# Side-chain swaps in an antibody Fv against a limonene-1,2-epoxide hydrolase domain protein

The target was a limonene-1,2-epoxide hydrolase domain-containing protein from Pseudomonadota.

Target sequence: MTRAPFDIIREFLDAWSTGPEPLEKAIRDLFRADTEWINMGLSKTVGPDQALAMGAKFEAAMGYAKITVETLHIAANGNVVLTERMDRLIAADGREIGAFALAGIFELDHDGKLIRWRDYTDPSAVAAIRGH

Starting Fv, numbered sequentially along each chain: VH: EVQLVQSGAEVKKPGSSVKVSCKASGGSFKYYGYSWVRQAPGQGLEWMGGINLFLDLINYAQKFQGRVTITADESTSTAYMELSSLRSEDTAVYYCARLAELMLSLGIWGQGTLVTVSS VL: NFMLTQPHSVSESPGKTVTISCTRSSGSILSNLVYWYQQRPGSAPTTVIYRFTYRPSGVPDRFSGSIDSSSNSASLTISGLKTEDEADYYCQSLQQKTMRRVFGGGTKLTVL

Modelled complex:
């Protein structure tokens, strides 16, 4: 029985707050070899290896130890899941380095795997965090 | 399953150089970081440096700056560490290790390469 | 730069608890991420704690990591000691921006 797209994406987003190893596993479980993850106007990756390497690059640039994901709204229309989130970058000492308000669109295939993930955020918020 | 297979043991004279190879099985070689760590007999672990092709990053420990060169060949999925101006104190087992992706720990280790420096 | 100092050796009986300290000589212990590795004789190290306190999957929950900012140290605690825990243990710092690493001197754990 294939789980509902809403539940697949909610559980995936929850994994981001649990730590690096659970997140790595969640990405490998959801992504196909050809999954496109697009941060609109900022970056694009194809497949889980690129996504994980880009995640490591972003972490090194920002200096965070974990990300917390707060899902504000989530809705599904068939195999498309729409989200509004607040993502927070947390330093090793627990200090919040920065926060992003995002809208994200997840397109799943019939097996519950990710075809495409597009995130939309304010580019100036990203630039402000990098500048610090 | 990913494995790191290193080149065989070497015996070297003081003043010479050694180049140890580390071949990674599996795909996606360039998206992982690789570190070199040595361990002299009866001694602790010592980080020498690392490389990540995707991040365009190569760094060395200060102690080895100027004597160590770390490279990687994506076409053969092989990382290399070359240590020059060898001394008897460089006698050690040399390990390569692949970084775990988001954990960034040294997660997968090669079998080690014994380098003996003697006159 | 800095050094990470560990006790040279510790010993304790099966079933008991040990704590291995890792003290940073200059700068804050929190400036870098801290990792713990176990190395059994004749084997390559394995990760037992990452980023101060996280356990990789497959590592028993009797292994835990902690931070003491006042002593500028991180610690590895092993409860319910088993004979298979006898090994050398190393802490390591990671500077995220450069990916530079520093190992502690290592601690030999004997389980008697």
């Amino acid at each position: 029985m294939t789980r509902a797209p809403f539940d697949i994406i909610r559980e995936f987003l929850d994994a981001w707050s649990t730590g690096p190893e659970p997140l790595e596993k969640a990405i490998r479980d959801l992504f196909r070899a050809d999954t496109e993850w697009i941060n609109m106007g900022l970056s694009k990756t194809v497949g889980p290896d690129q996504a994980l390497a880009m995640g490591a690059k972003f972490e090194a640039a920002m200096g965070y130890a974990k990300i917390t994901v707060e899902t504000l709204h989530i809705a599904a229309n068939g195999n498309v899941v729409l989200t509004e989130r607040m993502d927070r970058l947390i330093a090793a000492d627990g200090r919040e380095i920065g926060a992003f308000a995002l809208a994200g669109i997840f397109e799943l295939d019939h097996d519950g795997k990710l075809i495409r993930w597009r995130d939309y955020t304010d580019p100036s918020a990203v630039a402000a965090i990098r500048g610090h | 399953e990913v494995q790191l297979v290193q080149s065989g043991a070497e015996v070297k004279k003081p003043g010479s150089s050694v180049k140890v190879s580390c071949k990674a099985s599996g795909g996606s070689f360039k998206y992982y970081g690789y570190s070199w760590v040595r361990q002299a007999p009866g001694q602790g672990l010592e980080w020498m440096g690392g490389i990540n092709l995707f991040l365009d990053l190569i760094n060395y420990a200060q102690k080895f700056q100027g004597r160590v060169t770390i490279t990687a060949d994506e076409s053969t999925s092989t990382a290399y560490m070359e240590l020059s101006s060898l001394r008897s104190e460089d006698t050690a087992v040399y390990y390569c290790a692949r970084l775990a992706e988001l954990m960034l720990s040294l997660g997968i280790w090669g079998q080690g390469t014994l380098v003996t420096v003697s006159s | 730069n800095f050094m990470l100092t560990q006790p040279h050796s510790v010993s304790e009986s099966p079933g008991k608890t040990v704590t291995i300290s890792c003290t940073r000589s200059s700068g804050s212990i929190l400036s870098n991420l801290v990792y713990w590795y176990q190395q059994r004789p004749g084997s390559a190290p394995t990760t037992v704690i990452y980023r101060f306190t996280y356990r990789p999957s497959g590592v028993p929950d009797r292994f835990s990591g902690s931070i003491d900012s006042s002593s500028n140290s991180a610690s590895l605690t092993i409860s319910g000691l088993k004979t298979e825990d006898e090994a050398d243990y190393y802490c390591q710092s990671l500077q995220q921006k450069t990916m530079r690493r520093v190992f502690g001197g290592g601690t030999k754990l004997t389980v008697l």

All structures and binding changes described here were predicted by a computational model, not observed experimentally.

## Design 1: heavy L55->D

Heavy L55, in CDR-H2, rested against target K57. With aspartate in its place, the target was predicted to be held more weakly, and the starting Fv remained the incumbent.

The model could not place the complex reliably. Aspartate might have paired with the lysine's charge, but leucine's contact with its hydrocarbon stem was perhaps worth more.

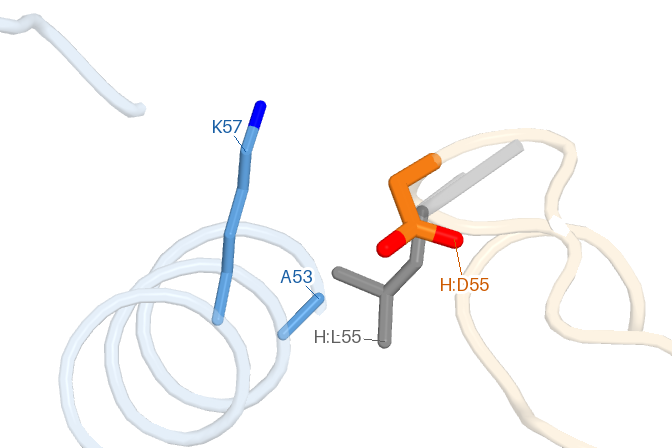
Heavy L55->D near target A53 and K57, with the old side chain in gray, the new one in orange and target residues in blue. These views use one predicted model apiece and draw its polar contacts as dashes; the discussion ignores those that don't recur across predictions.

## Design 2: heavy Y31->W and heavy L102->V

Heavy Y31, in CDR-H1, lay against target D49, Q50 and A53 and hydrogen-bonded to Q50. Heavy L102, in CDR-H3, touched target P20, L23 and L52, with its backbone hydrogen-bonded to E24. Per the calculation, the pair appeared to compromise binding severely, and neither swap was kept.

No dependable structure emerged. Tryptophan may have been too bulky or valine too short, but their effects could not be separated.

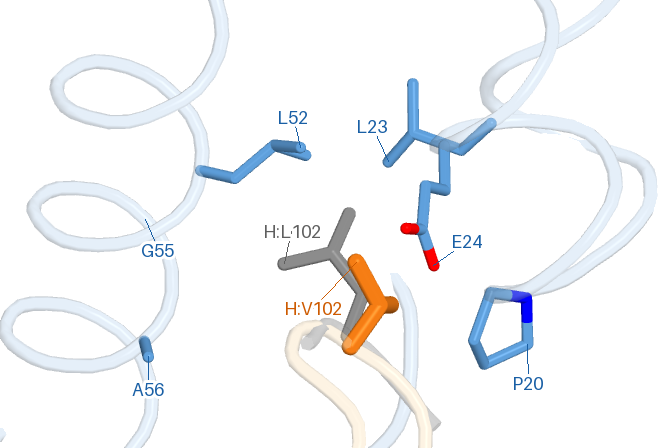
Heavy L102->V with target P20, L23, E24 and L52.

## Design 3: light K97->F

Light K97, in CDR-L3, only grazed target A60 and A61. Owing to the swap to phenylalanine, the modelled complex weakened greatly, and the incumbent stood.

The new binding geometry was uncertain, and the lysine's faint contacts did not explain so large a loss.

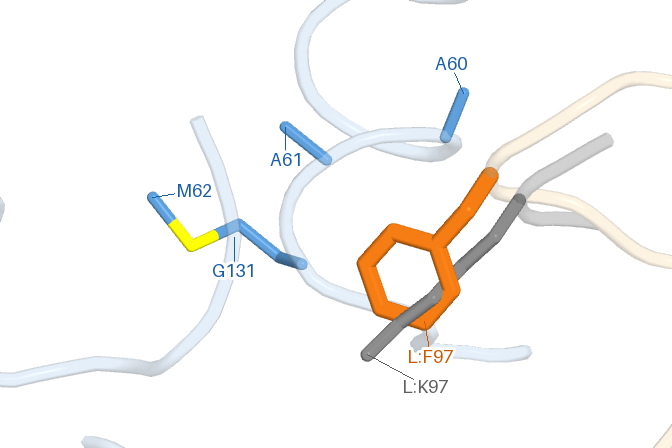
Light K97->F near target A60, A61 and M62.

## Design 4: heavy L102->N

Asparagine replaced heavy L102, which sat against target P20, L23 and L52. The mutant's predicted binding was sharply diminished, so leucine stayed.

No trustworthy pose was found. Asparagine is close to leucine in size, but its polar amide was probably a poor match for this nonpolar patch.

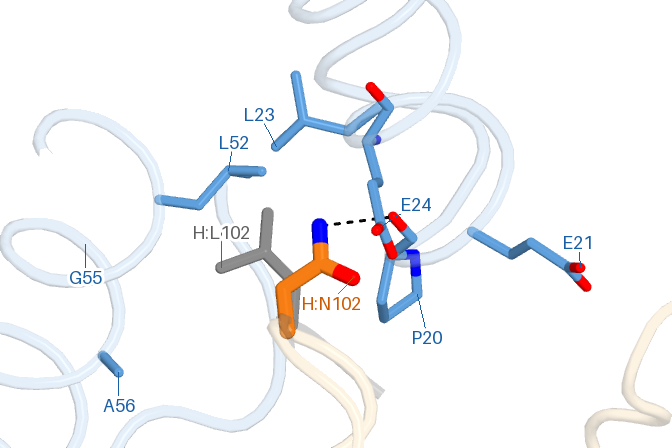
Heavy L102->N with target P20, L23, E24 and L52.

## Design 5: heavy Y31->G

This swap removed the heavy Y31 side chain, which covered target D49, Q50 and A53. Were it adopted, the target would be expected to be held far more weakly, and it was set aside.

The model gave no reliable arrangement. Lost surface contact, a more flexible CDR-H1, or both could have been responsible.

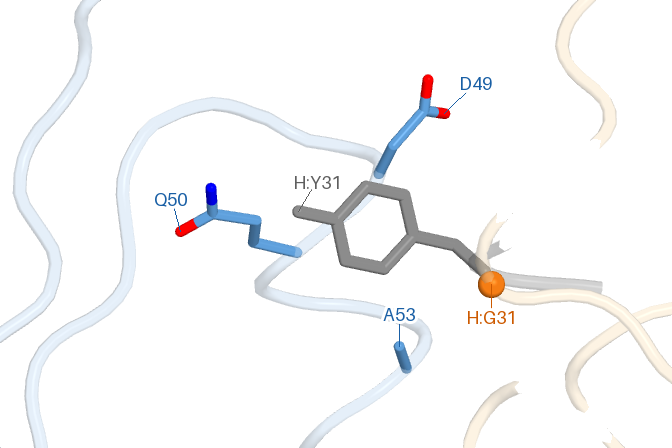
Heavy Y31->G beside target D49, Q50 and A53.

## Design 6: heavy Y32->E

Heavy Y32, in CDR-H1, hydrogen-bonded to target R28. In the prediction, glutamate there appeared to compromise binding badly, and tyrosine was retained.

The new contacts could not be assigned. Although glutamate could in principle pair with target R28, it has less reach than tyrosine and may have been repelled by target D49 and heavy E101.

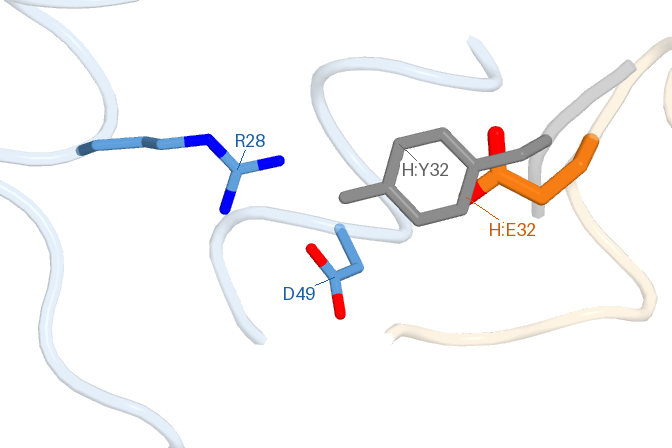
Heavy Y32->E near target R28 and D49.

## Design 7: light P56->K

Light P56, in CDR-L2, made only glancing contact with target E21. Owing to the swap to lysine, the modelled complex strengthened greatly, and this design became the incumbent.

Light K56 formed a salt bridge with target E21. Elsewhere, heavy L102 gained packing against target E24, and light Q96 lost it against target G63. The likely source of the gain was the new charge pair, at a glutamate already held by light Y50, light S57 and heavy M103.

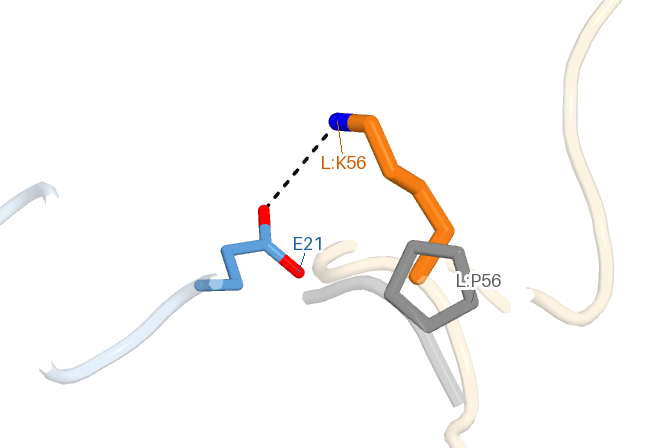
Light P56->K beside target E21.

## Design 8: heavy L104->F

Phenylalanine replaced heavy L104, a CDR-H3 residue that just brushed target A56 and E59. The mutant's computed binding was about preserved, and the incumbent was kept.

The ring settled against both residues. Heavy L102 traded its packing on target E24 for A56, and light Q96 regained target G63. There seemed to be room for a larger side chain, but filling it brought no clear benefit in this design.

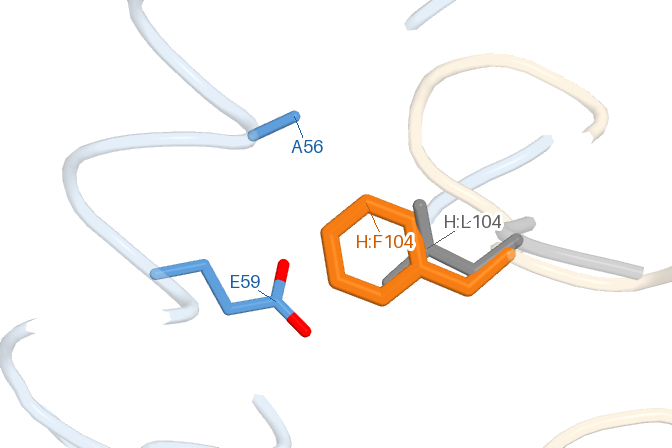
Heavy L104->F with target A56 and E59.

## Design 9: light R51->K

Light R51, in CDR-L2, touched target P20, formed a salt bridge with E59 and hydrogen-bonded to the backbone of A65. With lysine there, the target was predicted to be held more tightly. This became the incumbent, carrying light K56 and K51.

Lysine kept those interactions and also nestled against target A65. Heavy L102 picked up target G55, and light Q96 picked up target G63. The smaller charged group may have allowed a closer fit.

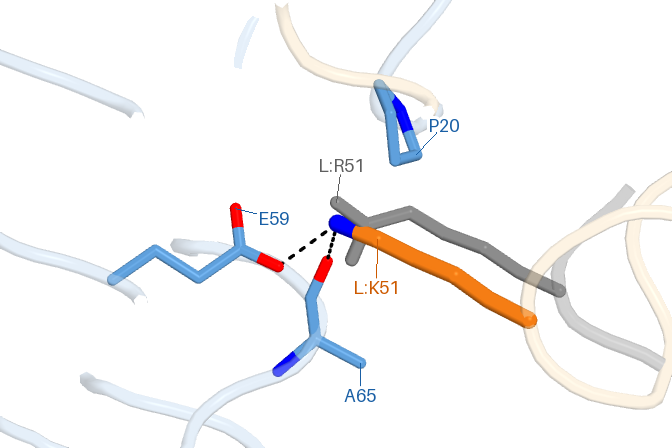
Light R51->K among target P20, E59 and A65.

## Design 10: heavy E101->R

Heavy E101, in CDR-H3, touched target E24 and L52 and formed a salt bridge with R28, but lay near the like charges of E24 and D49. Per the model, reversing its charge appeared to be neutral, and the swap was not carried forward.

Arginine paired with target D49 but now sat near the positive R28. Heavy S28 lost packing against target D49, heavy Y32 lost a hydrogen bond to it, and heavy L102 came away from target G55. Amid mixed charges, either sign apparently met both attraction and repulsion.

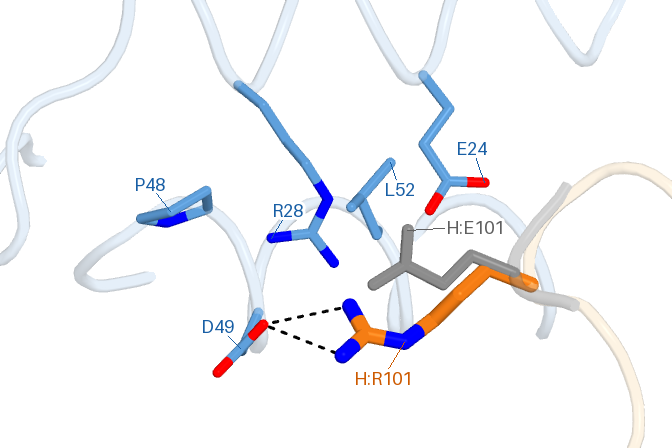
Heavy E101->R with target E24, R28, D49 and L52.

## Design 11: light L33->I and light Q96->D

In the incumbent, light L33 of CDR-L1 skimmed target E59 and A92. Light Q96 of CDR-L3 touched target G63 and hydrogen-bonded to E59 and the backbone of Y64. Owing to the two swaps, the predicted complex weakened greatly, and both were dropped.

Isoleucine still skimmed target E59, aspartate made no lasting contact, and heavy L102 lost its packing against target E24. Replacing a hydrogen-bond donor with a shorter, acidic group near target E59 was a plausible cause, though neither swap was tested alone.

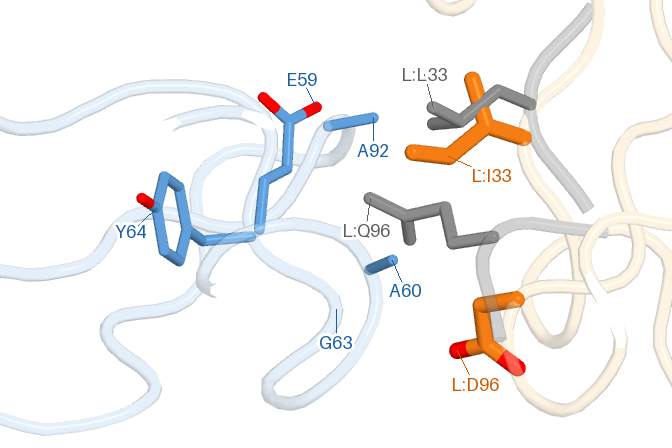
Light L33->I and Q96->D near target E59, G63, Y64 and A92.

## Design 12: heavy L102->G

Glycine replaced heavy L102, which by now contacted target P20, L23, E24, L52 and G55. The mutant's predicted binding was diminished, and the incumbent stood.

Glycine made only faint contact with target P20 and E24. Together with the asparagine result, this suggested that the patch needed a sizeable nonpolar side chain.

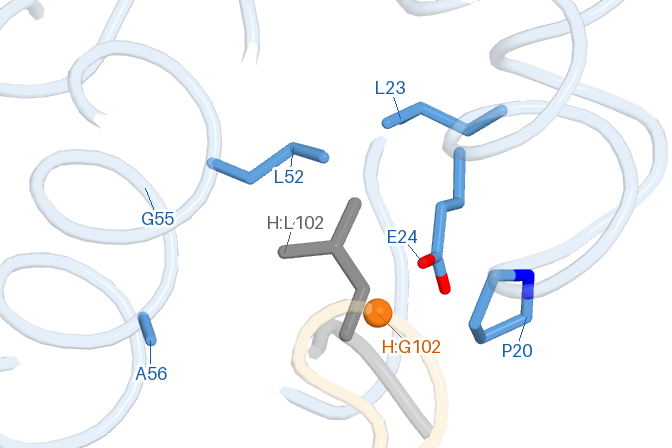
Heavy L102->G with target P20, L23, E24, L52 and G55.

## Design 13: heavy E101->L and heavy L104->F

Heavy E101 still bridged to target R28 and touched E24 and L52, close to the acidic D49, while heavy L104 scarcely reached target A56 and E59. With both swaps adopted, the target was expected to be held more tightly, and this design became the incumbent.

Heavy L101 lay against target L52, A53 and A56, and heavy F104 against target A56, E59 and A60. Heavy F54 shifted from target A53 and M54 to A56, heavy L102 shifted from target G55 to A56, and heavy Y32 gained packing against target D49.

Nonpolar cover of this alanine-rich helix, with less charge repulsion, probably outweighed the lost salt bridge. Heavy L104->F had been neutral in an earlier incumbent and heavy E101->L was never tried alone, so the credit went to the pair.

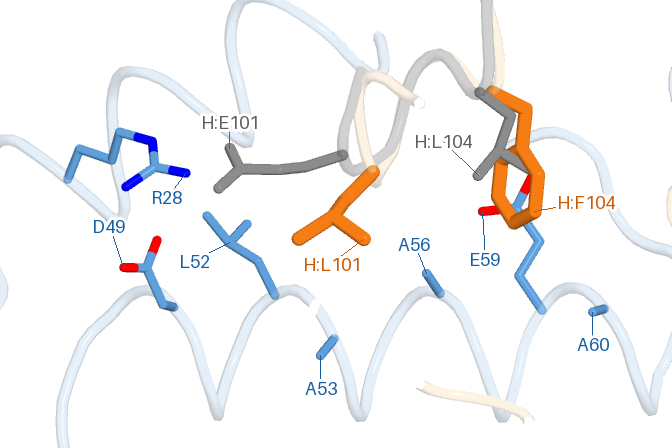
Heavy E101->L and L104->F with target R28, L52, A53, A56, E59 and A60.

## Design 14: light S57->K

Light S57, in CDR-L2, hydrogen-bonded to target E21 through both backbone and side chain. Per the calculation, lysine there appeared to be neutral, and serine stayed.

Only the backbone bond survived, and no salt bridge formed. The hydroxyl seemed dispensable, and another positive charge may have had little to add beside light K56.

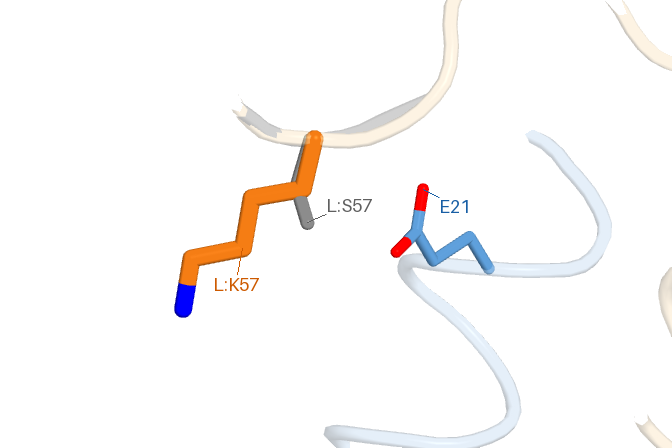
Light S57->K beside target E21.

## Design 15: heavy Y31->L

Heavy Y31 still covered target D49, Q50 and A53, though it no longer hydrogen-bonded to Q50. After the swap to leucine, the modelled complex stayed about as strong as before, and the incumbent was retained.

Leucine touched the same residues. Heavy L55 gained contact with target A60, while heavy Y32 lost packing against target D49. Set beside the glycine result, this suggested that the position needed some nonpolar bulk, though not necessarily a ring.

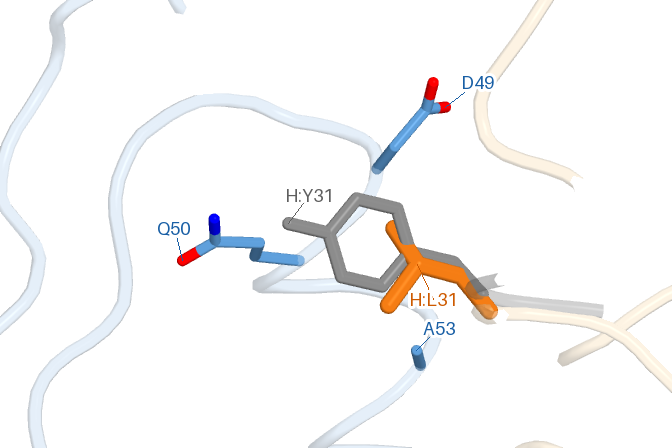
Heavy Y31->L beside target D49, Q50 and A53.

## Final design: light P56->K and R51->K, heavy E101->L and L104->F

Design 13 was the best overall, with a confidently modelled interface and predicted binding far better than that of the starting Fv.

Final sequence: VH: EVQLVQSGAEVKKPGSSVKVSCKASGGSFKYYGYSWVRQAPGQGLEWMGGINLFLDLINYAQKFQGRVTITADESTSTAYMELSSLRSEDTAVYYCARLALLMFSLGIWGQGTLVTVSS VL: NFMLTQPHSVSESPGKTVTISCTRSSGSILSNLVYWYQQRPGSAPTTVIYKFTYRKSGVPDRFSGSIDSSSNSASLTISGLKTEDEADYYCQSLQQKTMRRVFGGGTKLTVL

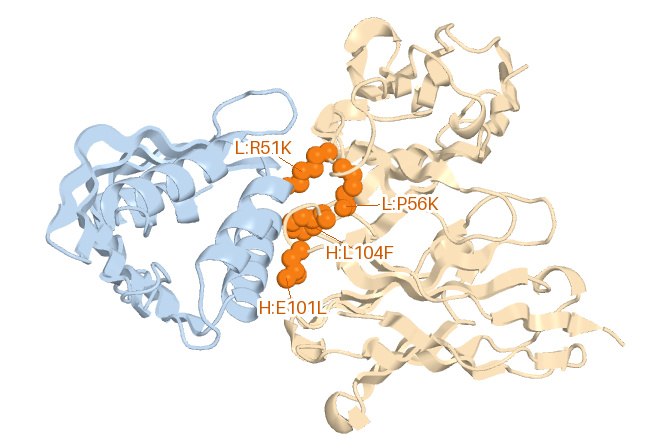
The whole final complex, with the target in pale blue, the binder in pale orange and the side chains that differ from the start as orange spheres.

## What the predictions favored against this target

On the light chain, the predictions favored positive CDR-L2 side chains facing target glutamates. Lysine at light 56, paired with target E21, gave the largest gain, and lysine outdid arginine at light 51 beside target E59. A further lysine at light 57 added nothing. Light Q96 offered a neutral hydrogen-bond partner to target E59, although its importance was not isolated.

On the heavy chain, they favored a nonpolar CDR-H3 against the target's helices: leucine at 102 for the patch around target P20, L23 and L52, and leucine at 101 together with phenylalanine at 104 along target L52 to A60. Heavy 31 accepted tyrosine or leucine, and heavy Y32 supplied hydrogen bonds to target R28 and D49.

The predictions argued against glycine at heavy 31 or 102, asparagine at heavy 102, and the acidic swaps at heavy 32 and 55. They also disfavored heavy Y31->W with L102->V, light L33->I with Q96->D and, for reasons the contacts did not reveal, phenylalanine at light 97.